Mutating an antibody Fv against a Salinivibrio DUF3135 protein

The target was a DUF3135 domain-containing protein from Salinivibrio: MSSKDAIYPLLKSNYDSLDRFLSQTLIGPQLEPLQQKREQLGEKLYAYHTSLIAKHSDQLEQDAYAMEHLFLYARQAQKVIDEAEETIEHAAKVGDAIDKVLTQLAKVI

Starting antibody: VH: QVELVQSGAEVKKPGESLKISCKGSGYTFTDYYIGWVRQAPGKGLEWMGEIDPDFGNTEYSPSFQGQVTISADKSISTAYLQWSSLKASDTAMYYCARGEDFDIRLDYWGQGTLVTVSS VL: DIALTQPASVSGSPGQSITISCTGTSSDVVVLAAVSWYQQHPGKAPKLMIYEVNKRASGVSNRFSGSKSGNTASLTISGLQAEDEADYYCSSIIIIIDTLVFGGGTKLTVL

In silico complex, binder last:
């Protein structure tokens, strides 16, 4: 199993875990930025999945380096989300980790 | 400017406890992981585990899970590696190293702490 | 739990180029984009030389370069000098256990 095979499931896990974190946390105006990042992740995840389906094998090989980096960022984000407690401080760290995923994901779409 | 300074060499007997330290300076301590790496005499490098000083969460290599405790005190920019009961096989050089977001790039290393465990 | 295989030793003469390999095993999935290379002189701490396969760490000579092909990452040292004599370690992430690992190390001898 290569890192490429694991990317979409991992990104979906990022989204689902982020969504669960937000649903379990008492949400006020201070968490609106994190809600916006969840929405952005959902939009880019859809775009990524569509792009992956449309890509030919040659384009996938050209993207291999970028895809491995996306895997690393998504891996890190999953760790941060899984360990985060329901506090504003931890929500900020989750947001920072998701920002890195969003930035890298934009490079591969 | 980035510097990791480790505590001095230790000579211990089997069964004794030990806590060694690694103090970071020249950077924002909570922005980076601190990893611990073992090197037994004449042997290669072994990653033991790491800590995120900001959250306090740790991760261990399967080989070291339950064998040591990694901790940090971010108020004094210091990470620790601790044994509750040393064994002769714990004789080694122990390095701390600063890791990036991926914990895969150990860009600055401490000078090492030699731990000798003999009866 | 060795996931990264390196030759035990390599040797070369001053001025030559040498390559040290780092190959992931089939029993683990290794992230090749995460490969780093460390140099260690006797009695000294390791020094980061290359990260993310082919990026040189700050202050590292351009005689050191990295590459990958298939499941193998490589460190190449051109214009070999006596000071390059050291142990070299690769490192990366094993996806299944989600941990950093080092290769077994390669002793470079300069004749």
């Amino acid at each position: 199993m290569s890192s490429k095979d694991a990317i979409y499931p991992l990104l979906k896990s990022n989204y689902d875990s982020l969504d669960r974190f937000l649903s379990q946390t008492l949400i006020g105006p201070q968490l609106e930025p994190l809600q916006q990042k969840r929405e952005q992740l959902g939009e880019k995840l859809y775009a990524y999945h569509t792009s992956l389906i449309a890509k030919h094998s040659d384009q996938l090989e050209q993207d291999a380096y970028a895809m491995e980096h996306l895997f690393l960022y998504a891996r890190q984000a999953q760790k941060v989300i899984d360990e985060a407690e329901e506090t504003i401080e931890h929500a900020a760290k989750v947001g920072d980790a998701i920002d890195k995923v969003l930035t890298q994901l934009a490079k591969v779409i | 400017q980035v510097e990791l300074v480790q505590s001095g060499a230790e000579v211990k007997k089997p069964g004794e406890s030990l806590k060694i330290s690694c103090k970071g300076s020249g950077y924002t301590f909570t922005d980076y992981y601190i990893g611990w790496v073992r090197q037994a005499p004449g042997k290669g490098l072994e990653w033991m585990g790491e800590i995120d000083p900001d959250f306090g969460n740790t991760e261990y290599s399967p080989s070291f899970q339950g064998q040591v405790t990694i901790s940090a005190d971010k108020s004094i920019s210091t990470a620790y590696l601790q044994w509750s009961s040393l064994k002769a096989s714990d004789t080694a050089m122990y390095y701390c190293a600063r890791g990036e977001d991926f914990d895969i790039r150990l860009d600055y290393w401490g000078q090492g702490t030699l731990v000798t465990v003999s009866s | 739990d060795i996931a990264l295989t390196q030759p035990a030793s390599v040797s070369g003469s001053p001025g030559q180029s040498i390559t040290i390999s780092c190959t992931g095993t089939s029993s683990d999935v290794v992230v090749l984009a995460a490969v780093s290379w460390y140099q260690q002189h006797p009695g000294k701490a390791p020094k980061l030389m290359i990260y993310e396969v082919n990026k040189r760490a700050s202050g590292v000579s351009n005689r050191f370069s990295g590459s990958k092909s298939g499941n193998t990452a490589s460190l190449t040292i051109s214009g070999l000098q006596a000071e390059d004599e050291a142990d070299y370690y690769c490192s990366s992430i094993i996806i299944i256990i989600d941990t950093l690992v080092f290769g077994g190390g390669t002793k470079l001898t300069v004749l």

All structures and outcomes here came from computer modelling and, though plausible, were never checked by experiment.

Step 1. With each chain numbered sequentially, the mutations were F to G at heavy-chain position 55, D to E at heavy-chain 107 and L to M at light-chain 32. Predicted binding was weaker, so the starting design stayed the baseline. Heavy-chain F55, in CDR-H2, had rested against target H90 and K93, while the other two positions made little or no contact. Glycine removed that packing surface, a possible cause, but the variant could not be placed reliably.

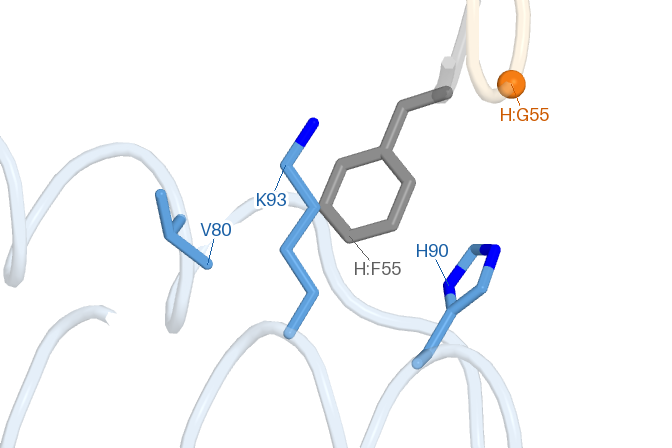
Heavy-chain F to G at position 55, overlaid on the baseline pose, with the old side chain gray, the new residue orange and target V80, H90 and K93 blue. The close-ups each come from a single predicted structure, whose polar contacts are dashed; the text follows the consensus of the predictions, so the two can differ.

Step 2. N to G at heavy-chain position 57 was paired with L to F at light-chain 32. The pair was predicted to bind better and became the baseline. In CDR-L1, light-chain L32 had only grazed target E68, whereas F32 hydrogen-bonded to it through the backbone, and neighbouring A33 gained packing against target H69. Heavy-chain 57 gave up its hydrogen bond and packing with target E83, and light-chain K68 lost its salt bridge to target E68. A better-seated CDR-L1 may have outweighed those losses.

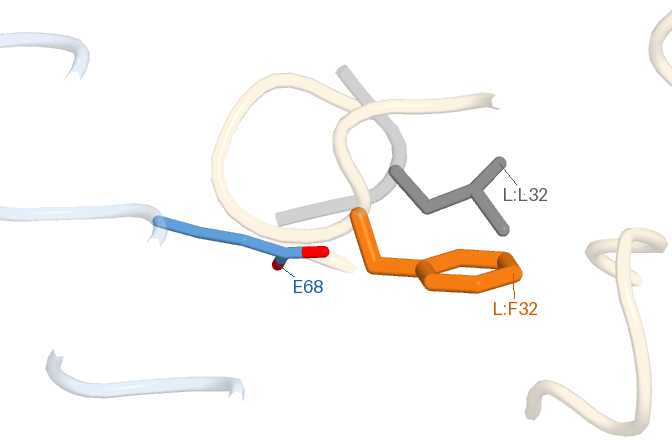
Light-chain L to F at position 32, beside target E68.

Step 3. The mutations were E to Q at heavy-chain position 59 and A to N at light-chain 33. Predicted binding was much weaker, and neither was kept. Heavy-chain E59 had formed salt bridges with target R75 and K79, but neutral glutamine held no lasting contact. Light-chain N33 added a hydrogen bond to target E68 and lost alanine's packing on H69. The pose shifted, and heavy-chain D103 lost its bridge to target R75, suggesting that one new hydrogen bond could not repay the wider disruption.

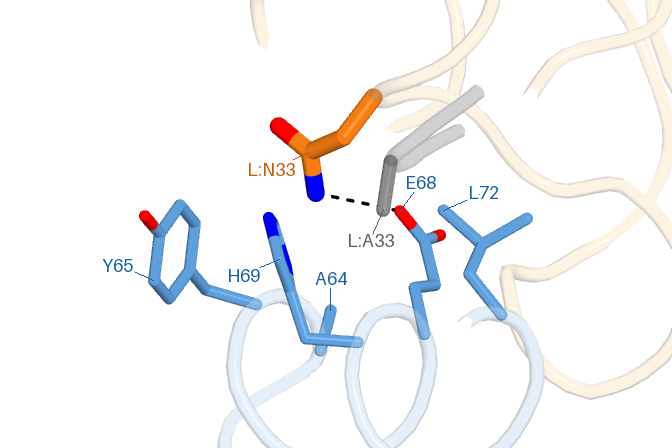
Light-chain A to N at position 33, with target Y65, E68 and H69.

Step 4. This step combined F to L at heavy-chain position 55, D to L at heavy-chain 103 and F to M at light-chain 32. It was predicted to bind far worse and was discarded. Leucine could not replace the salt bridges from heavy-chain D103 to target R75 and K79, and two aromatic rings went at the same time. With no dependable pose, the cause remained unclear.

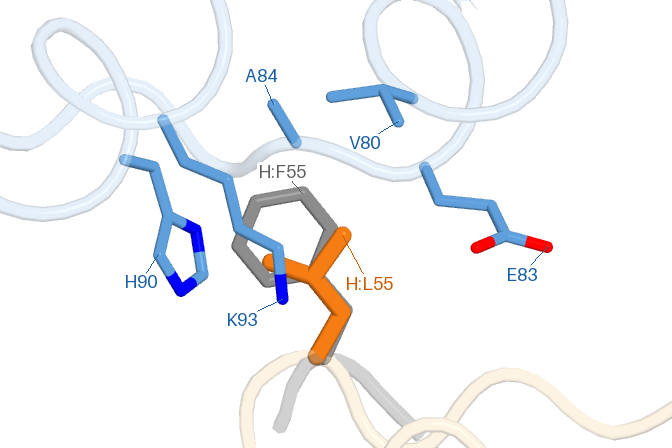
Heavy-chain F to L at position 55, near target V80, H90 and K93.

Step 5. F to S at heavy-chain position 55 came with V to Q at light-chain 29. Predicted binding was about the same, and the baseline stood. Serine lost the ring's packing on target V80, H90 and K93, and heavy-chain Y33 let go of target Q76. Light-chain 29 traded packing on target S2 for a hydrogen bond to the backbone of M1, which may have compensated.

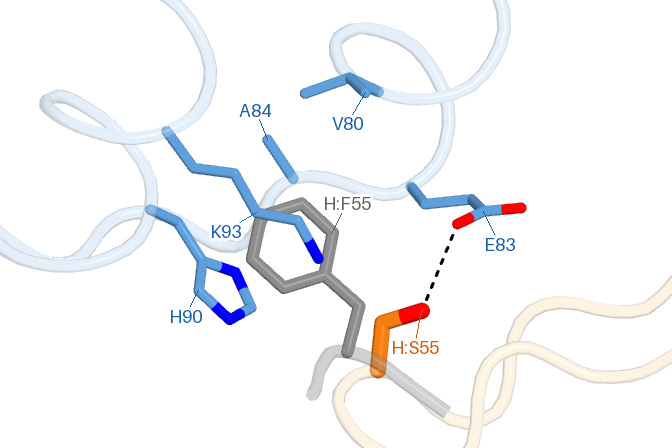
Heavy-chain F to S at position 55, with target V80, E83, H90 and K93.

Step 6. The light chain received A to R at position 33 and T to Q at position 99. The variant was predicted to bind much worse and was dropped. Light-chain A33 had nestled against target Y65, E68 and H69, with its backbone bonded to E68, while light-chain T99 only brushed target R75. No reliable pose emerged, but arginine was plausibly too large for alanine's place, despite the nearby negative charge.

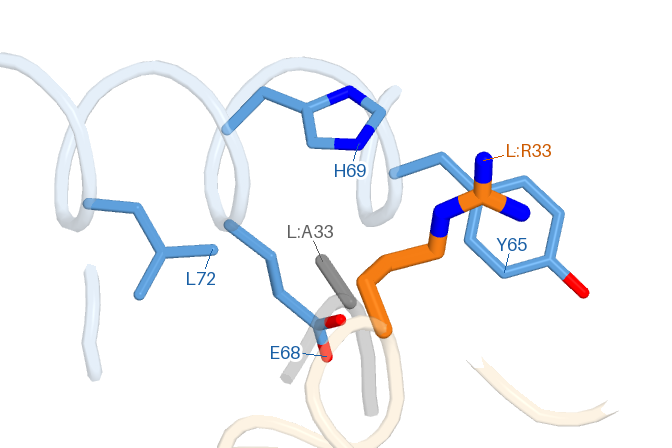
Light-chain A to R at position 33, among target Y65, E68, H69 and L72.

Step 7. The light-chain mutations were A to W at position 34 and I to M at position 96. Predicted binding was far weaker, leaving the baseline unchanged. Light-chain A34 had lain against target L72, whereas light-chain I96 scarcely reached target M1. Tryptophan's bulk may have held CDR-L1 off the target helix, although the modelled complex was too uncertain to show this.

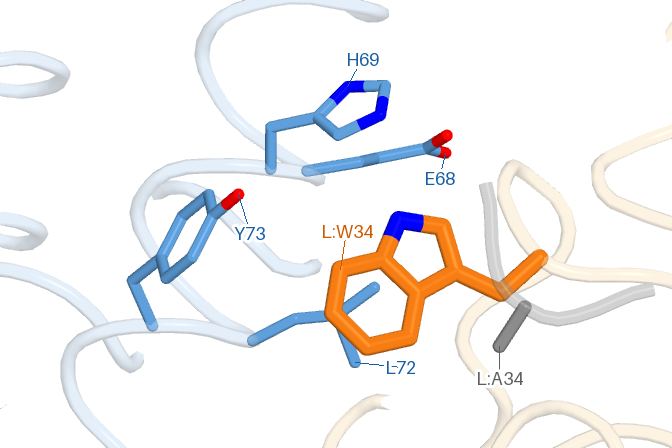
Light-chain A to W at position 34, overlaid on the baseline pose near target E68, H69, L72 and Y73.

Step 8. V to R at position 31 and I to L at position 93 were made in the light chain. Together they were predicted to bind far worse and were set aside. Light-chain V31 had packed against target E68, F71 and L72, and light-chain I93 lightly touched target F71, L72 and R75. A long, charged arginine may have suited this partly hydrophobic patch poorly, or leucine's different branching may have mattered. There was no trustworthy pose to decide between them.

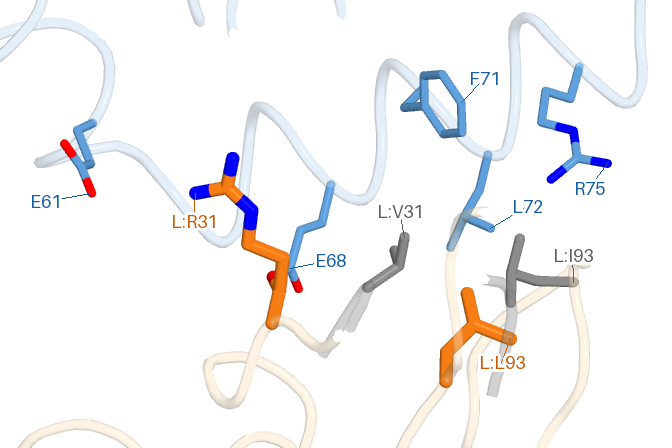
Light-chain V to R at position 31 and I to L at position 93, with target E68, F71, L72 and R75.

Step 9. F to L at heavy-chain position 55 was combined with D to Q at light-chain 98. Predicted binding was stronger, making this the baseline. Heavy-chain L55 kept the contacts with target V80, H90 and K93 and added E83. In CDR-L3, light-chain Q98 gave up a salt bridge to target R75 but kept the backbone hydrogen bond and packed against F71 and R75. Broader packing probably helped, even though light-chain A33 lost target H69. Leucine at 55 was therefore unlikely to explain step 4 alone.

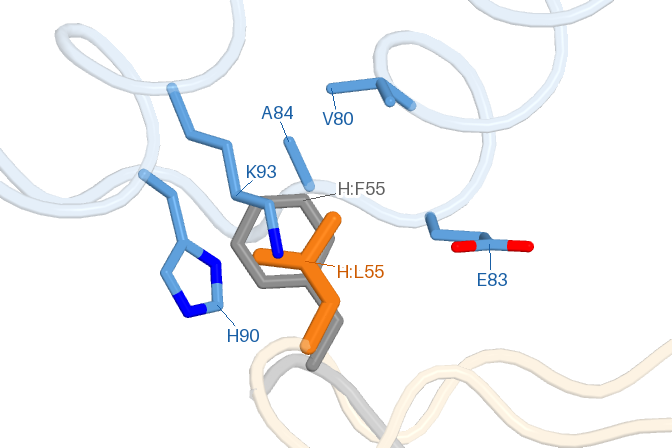
Heavy-chain F to L at position 55, beside target V80, E83, H90 and K93.

Step 10. The mutations were D to S at heavy-chain position 103, A to G at light-chain 34 and I to V at light-chain 93. This design was predicted to bind much worse and was not kept. Heavy-chain D103 no longer had a stable contact in the baseline, while light-chain A34 and I93 leaned on target L72 and R75, respectively. Trimming both may have removed too much packing, but no clear pose was available to confirm it.

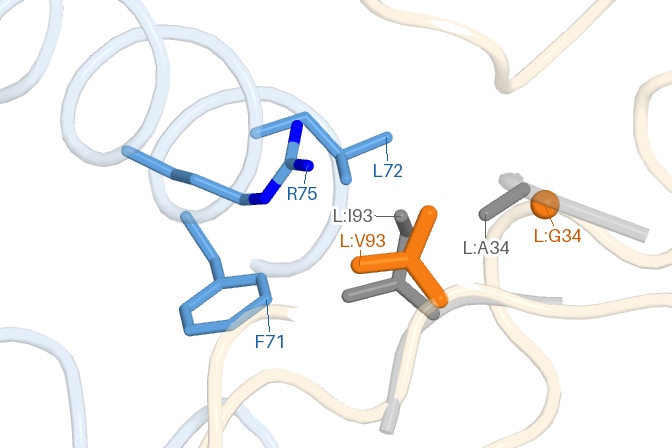
Light-chain I to V at position 93 and A to G at position 34, overlaid on the baseline pose with target F71, L72 and R75.

Step 11. D to R at heavy-chain position 52 joined D to Y at light-chain 28 and I to T at light-chain 95. Predicted binding hardly changed, and the baseline was retained. Heavy-chain R52 lost a salt bridge to target K93 but also removed a negative charge from beside target E83, effects that may have cancelled. Light-chain T95 still packed against target S3 and F71 and hydrogen-bonded to the backbone of M1. Light-chain 28 lost only a faint contact with target M1.

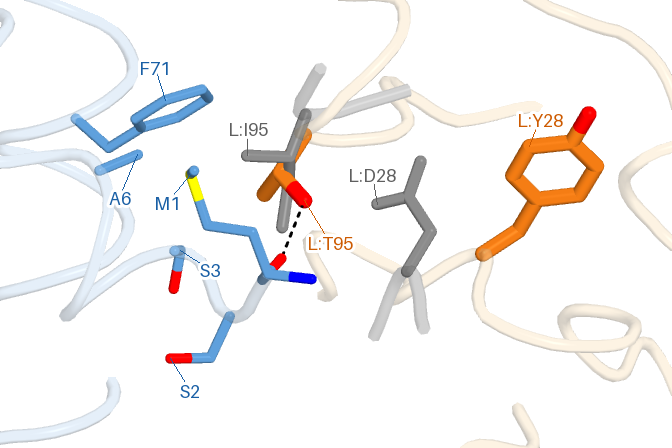
Light-chain I to T at position 95 and D to Y at position 28, near target M1, S3 and F71.

Step 12. This step made G to N at heavy-chain position 57, F to M at light-chain 32 and Q to D at light-chain 98. Predicted binding was much weaker, so all were dropped. Light-chain F32 had engaged target E68, light-chain Q98 had covered target F71 and R75, and heavy-chain G57 had skimmed target E83. The variant had no dependable pose. Two mutations restored starting residues, so undoing earlier gains was one explanation. Methionine at 32, shared with steps 1 and 4, was another.

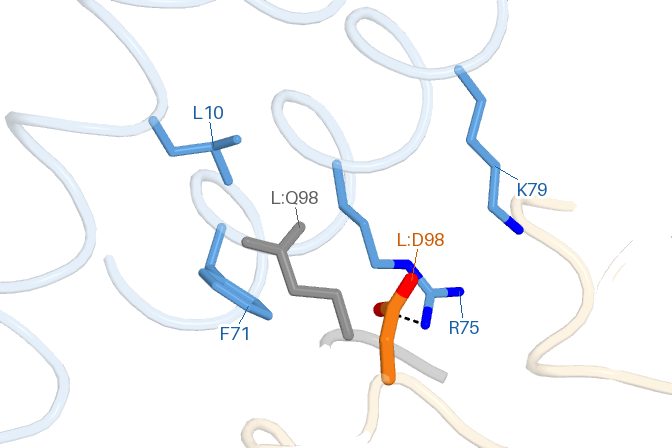
Light-chain Q to D at position 98, with target F71, R75 and K79.

Step 13. The mutations were D to K at heavy-chain position 101, D to S at heavy-chain 103 and A to G at light-chain 34. The result was predicted to bind better and became the baseline. Light-chain G34 exchanged packing on target L72 for a backbone hydrogen bond to E68. In CDR-H3, heavy-chain 101 lost its backbone bond to target Q76, and both new residues merely grazed the target.

The gain seemed instead to come from a shifted pose, in which heavy-chain E50 formed a salt bridge with target R75 and packed against K79. Heavy-chain D52 bonded to target Q76 and heavy-chain D54 escaped the like charge of target E89, although heavy-chain E59 lost its bridge to target K79. Step 10 shared two of these mutations, so the difference lay in adding heavy-chain K101, keeping light-chain I93, or both.

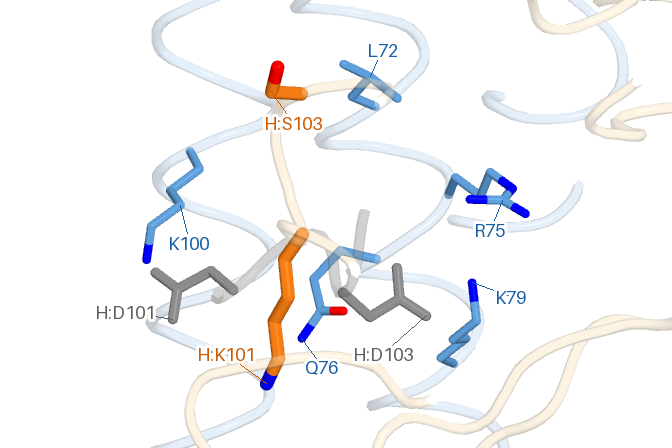
Heavy-chain D to K at position 101 and D to S at position 103, near target L72, R75, Q76 and K79.

Step 14. K to H at heavy-chain position 101 and F to N at heavy-chain 102 came with Q to L at light-chain 98. Predicted binding was far weaker, and the baseline held. Heavy-chain F102 had spread across target L72, Y73, Q76 and K100, while heavy-chain K101 made little contact and light-chain Q98 met target F71. Small, polar asparagine probably could not replace the ring, though the variant could not be positioned with confidence.

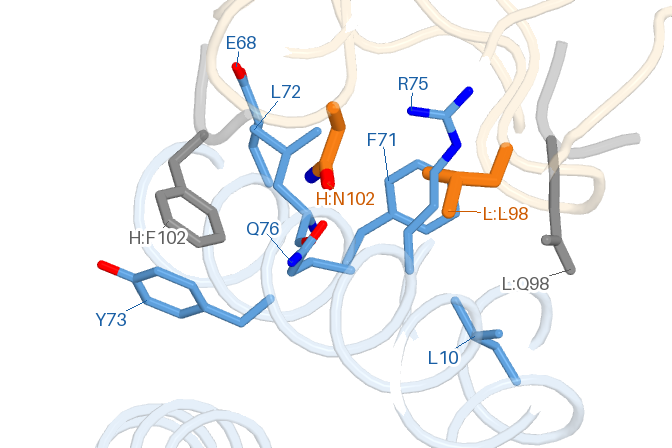
Heavy-chain F to N at position 102 and light-chain Q to L at position 98, overlaid on the baseline pose with target F71, L72, Y73 and Q76.

Step 15. The heavy chain received D to W at position 54, F to Y at position 102 and S to N at position 103. The design was predicted to bind much worse and was discarded. Heavy-chain W54 replaced a salt bridge to target K93 with packing on H90 and K93, and its neighbour L55 lost that lysine. Heavy-chain Y102 no longer packed against target L72, which heavy-chain 103 still only brushed. The new aromatic surface apparently did not offset these losses.

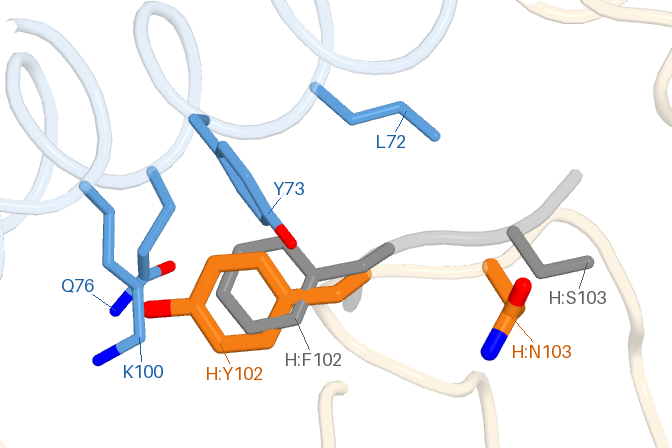
Heavy-chain F to Y at position 102 and S to N at position 103, with target L72, Y73, Q76 and K100.

Step 16. L to D at heavy-chain position 55 was paired with F to Q at light-chain 32. Predicted binding was much weaker, and neither was carried forward. Heavy-chain L55 had packed against target E83, H90 and K93, whereas aspartate lost those contacts and set a negative charge beside E83. Since serine had been tolerated in step 5, repulsion was a likely contributor. Light-chain 32 moved from target A64 to E68, and heavy-chain Y33 and E50 lost their hold on target K79.

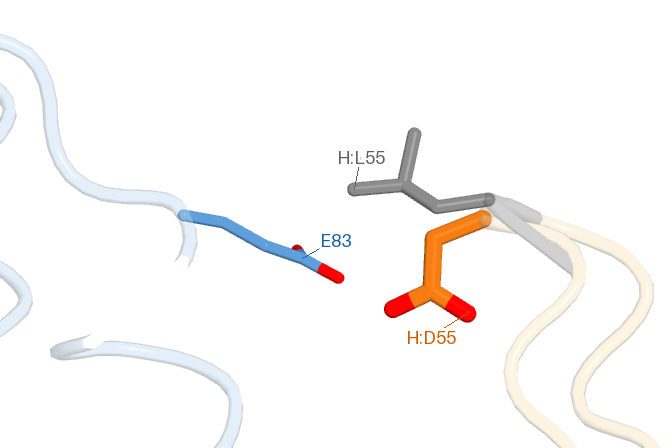
Heavy-chain L to D at position 55 beside target E83, with the baseline overlaid on the new pose.

Step 17. The light-chain mutations were D to P at position 28, I to V at position 93 and I to E at position 96. They were predicted to bind far worse and were rejected. Light-chain P28 lost aspartate's hydrogen bond to the backbone of target M1, and light-chain E96 made little contact. Light-chain 93 moved from target F71 to L72 and R75. The pose shifted, breaking the bridge from heavy-chain E50 to target R75 and bringing heavy-chain D52 near the like charge of target E83. This probably undid part of the gain from step 13.

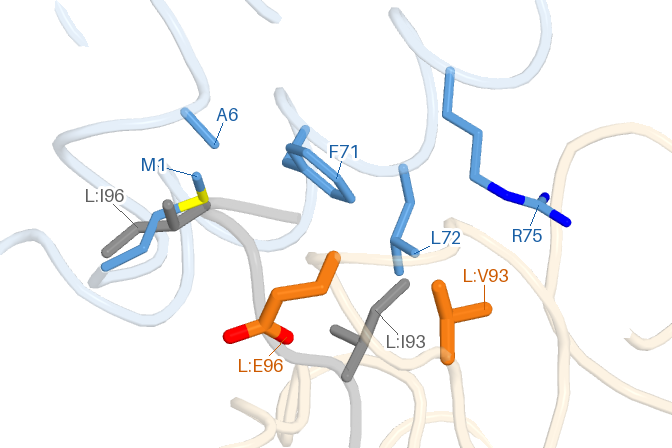
Light-chain I to V at position 93 and I to E at position 96, with target M1, F71, L72 and R75.

The best design came from step 13 and was predicted to bind far better than the start. It carried heavy-chain L55, G57, K101 and S103, with light-chain F32, G34 and Q98.

Final antibody: VH: QVELVQSGAEVKKPGESLKISCKGSGYTFTDYYIGWVRQAPGKGLEWMGEIDPDLGGTEYSPSFQGQVTISADKSISTAYLQWSSLKASDTAMYYCARGEKFSIRLDYWGQGTLVTVSS VL: DIALTQPASVSGSPGQSITISCTGTSSDVVVFAGVSWYQQHPGKAPKLMIYEVNKRASGVSNRFSGSKSGNTASLTISGLQAEDEADYYCSSIIIIIQTLVFGGGTKLTVL

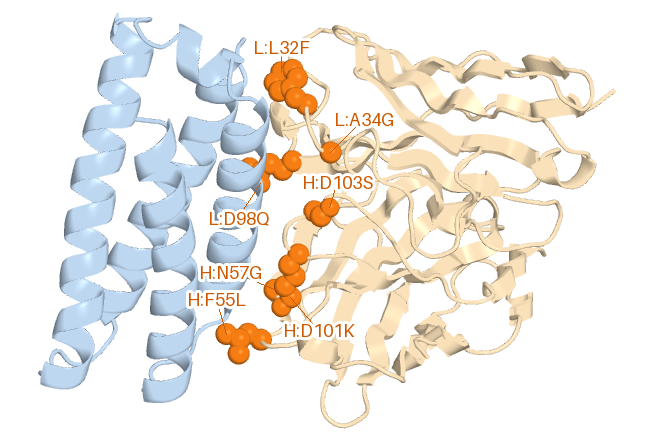
The final complex, with the target pale blue, the antibody pale orange and side chains that differ from the start as orange spheres.

Because mutations always came in groups, the preferences at single positions remained inferences. The predictions favored hydrophobic cover for target F71, L72 and Y73, supplied by heavy-chain F102 and I104 and light-chain I93 and I95, with neutral light-chain Q98 alongside. They also favored acidic side chains facing basic ones, with heavy-chain E50 at target R75 and K79, heavy-chain E59 nearby, and heavy-chain D54 at target K93. Heavy-chain Y33 and D52 provided hydrogen bonds to target Q76, and an uncharged residue such as leucine suited heavy-chain 55. Small residues fitted light-chain 33 and 34, whose backbones bonded to target E68.

The predictions disfavored designs with bulk at those two small positions, a negative charge at heavy-chain 55 beside target E83, arginine at light-chain 31 or methionine at light-chain 32. Every design that replaced heavy-chain F102 or light-chain I93, even conservatively, was predicted to bind far worse.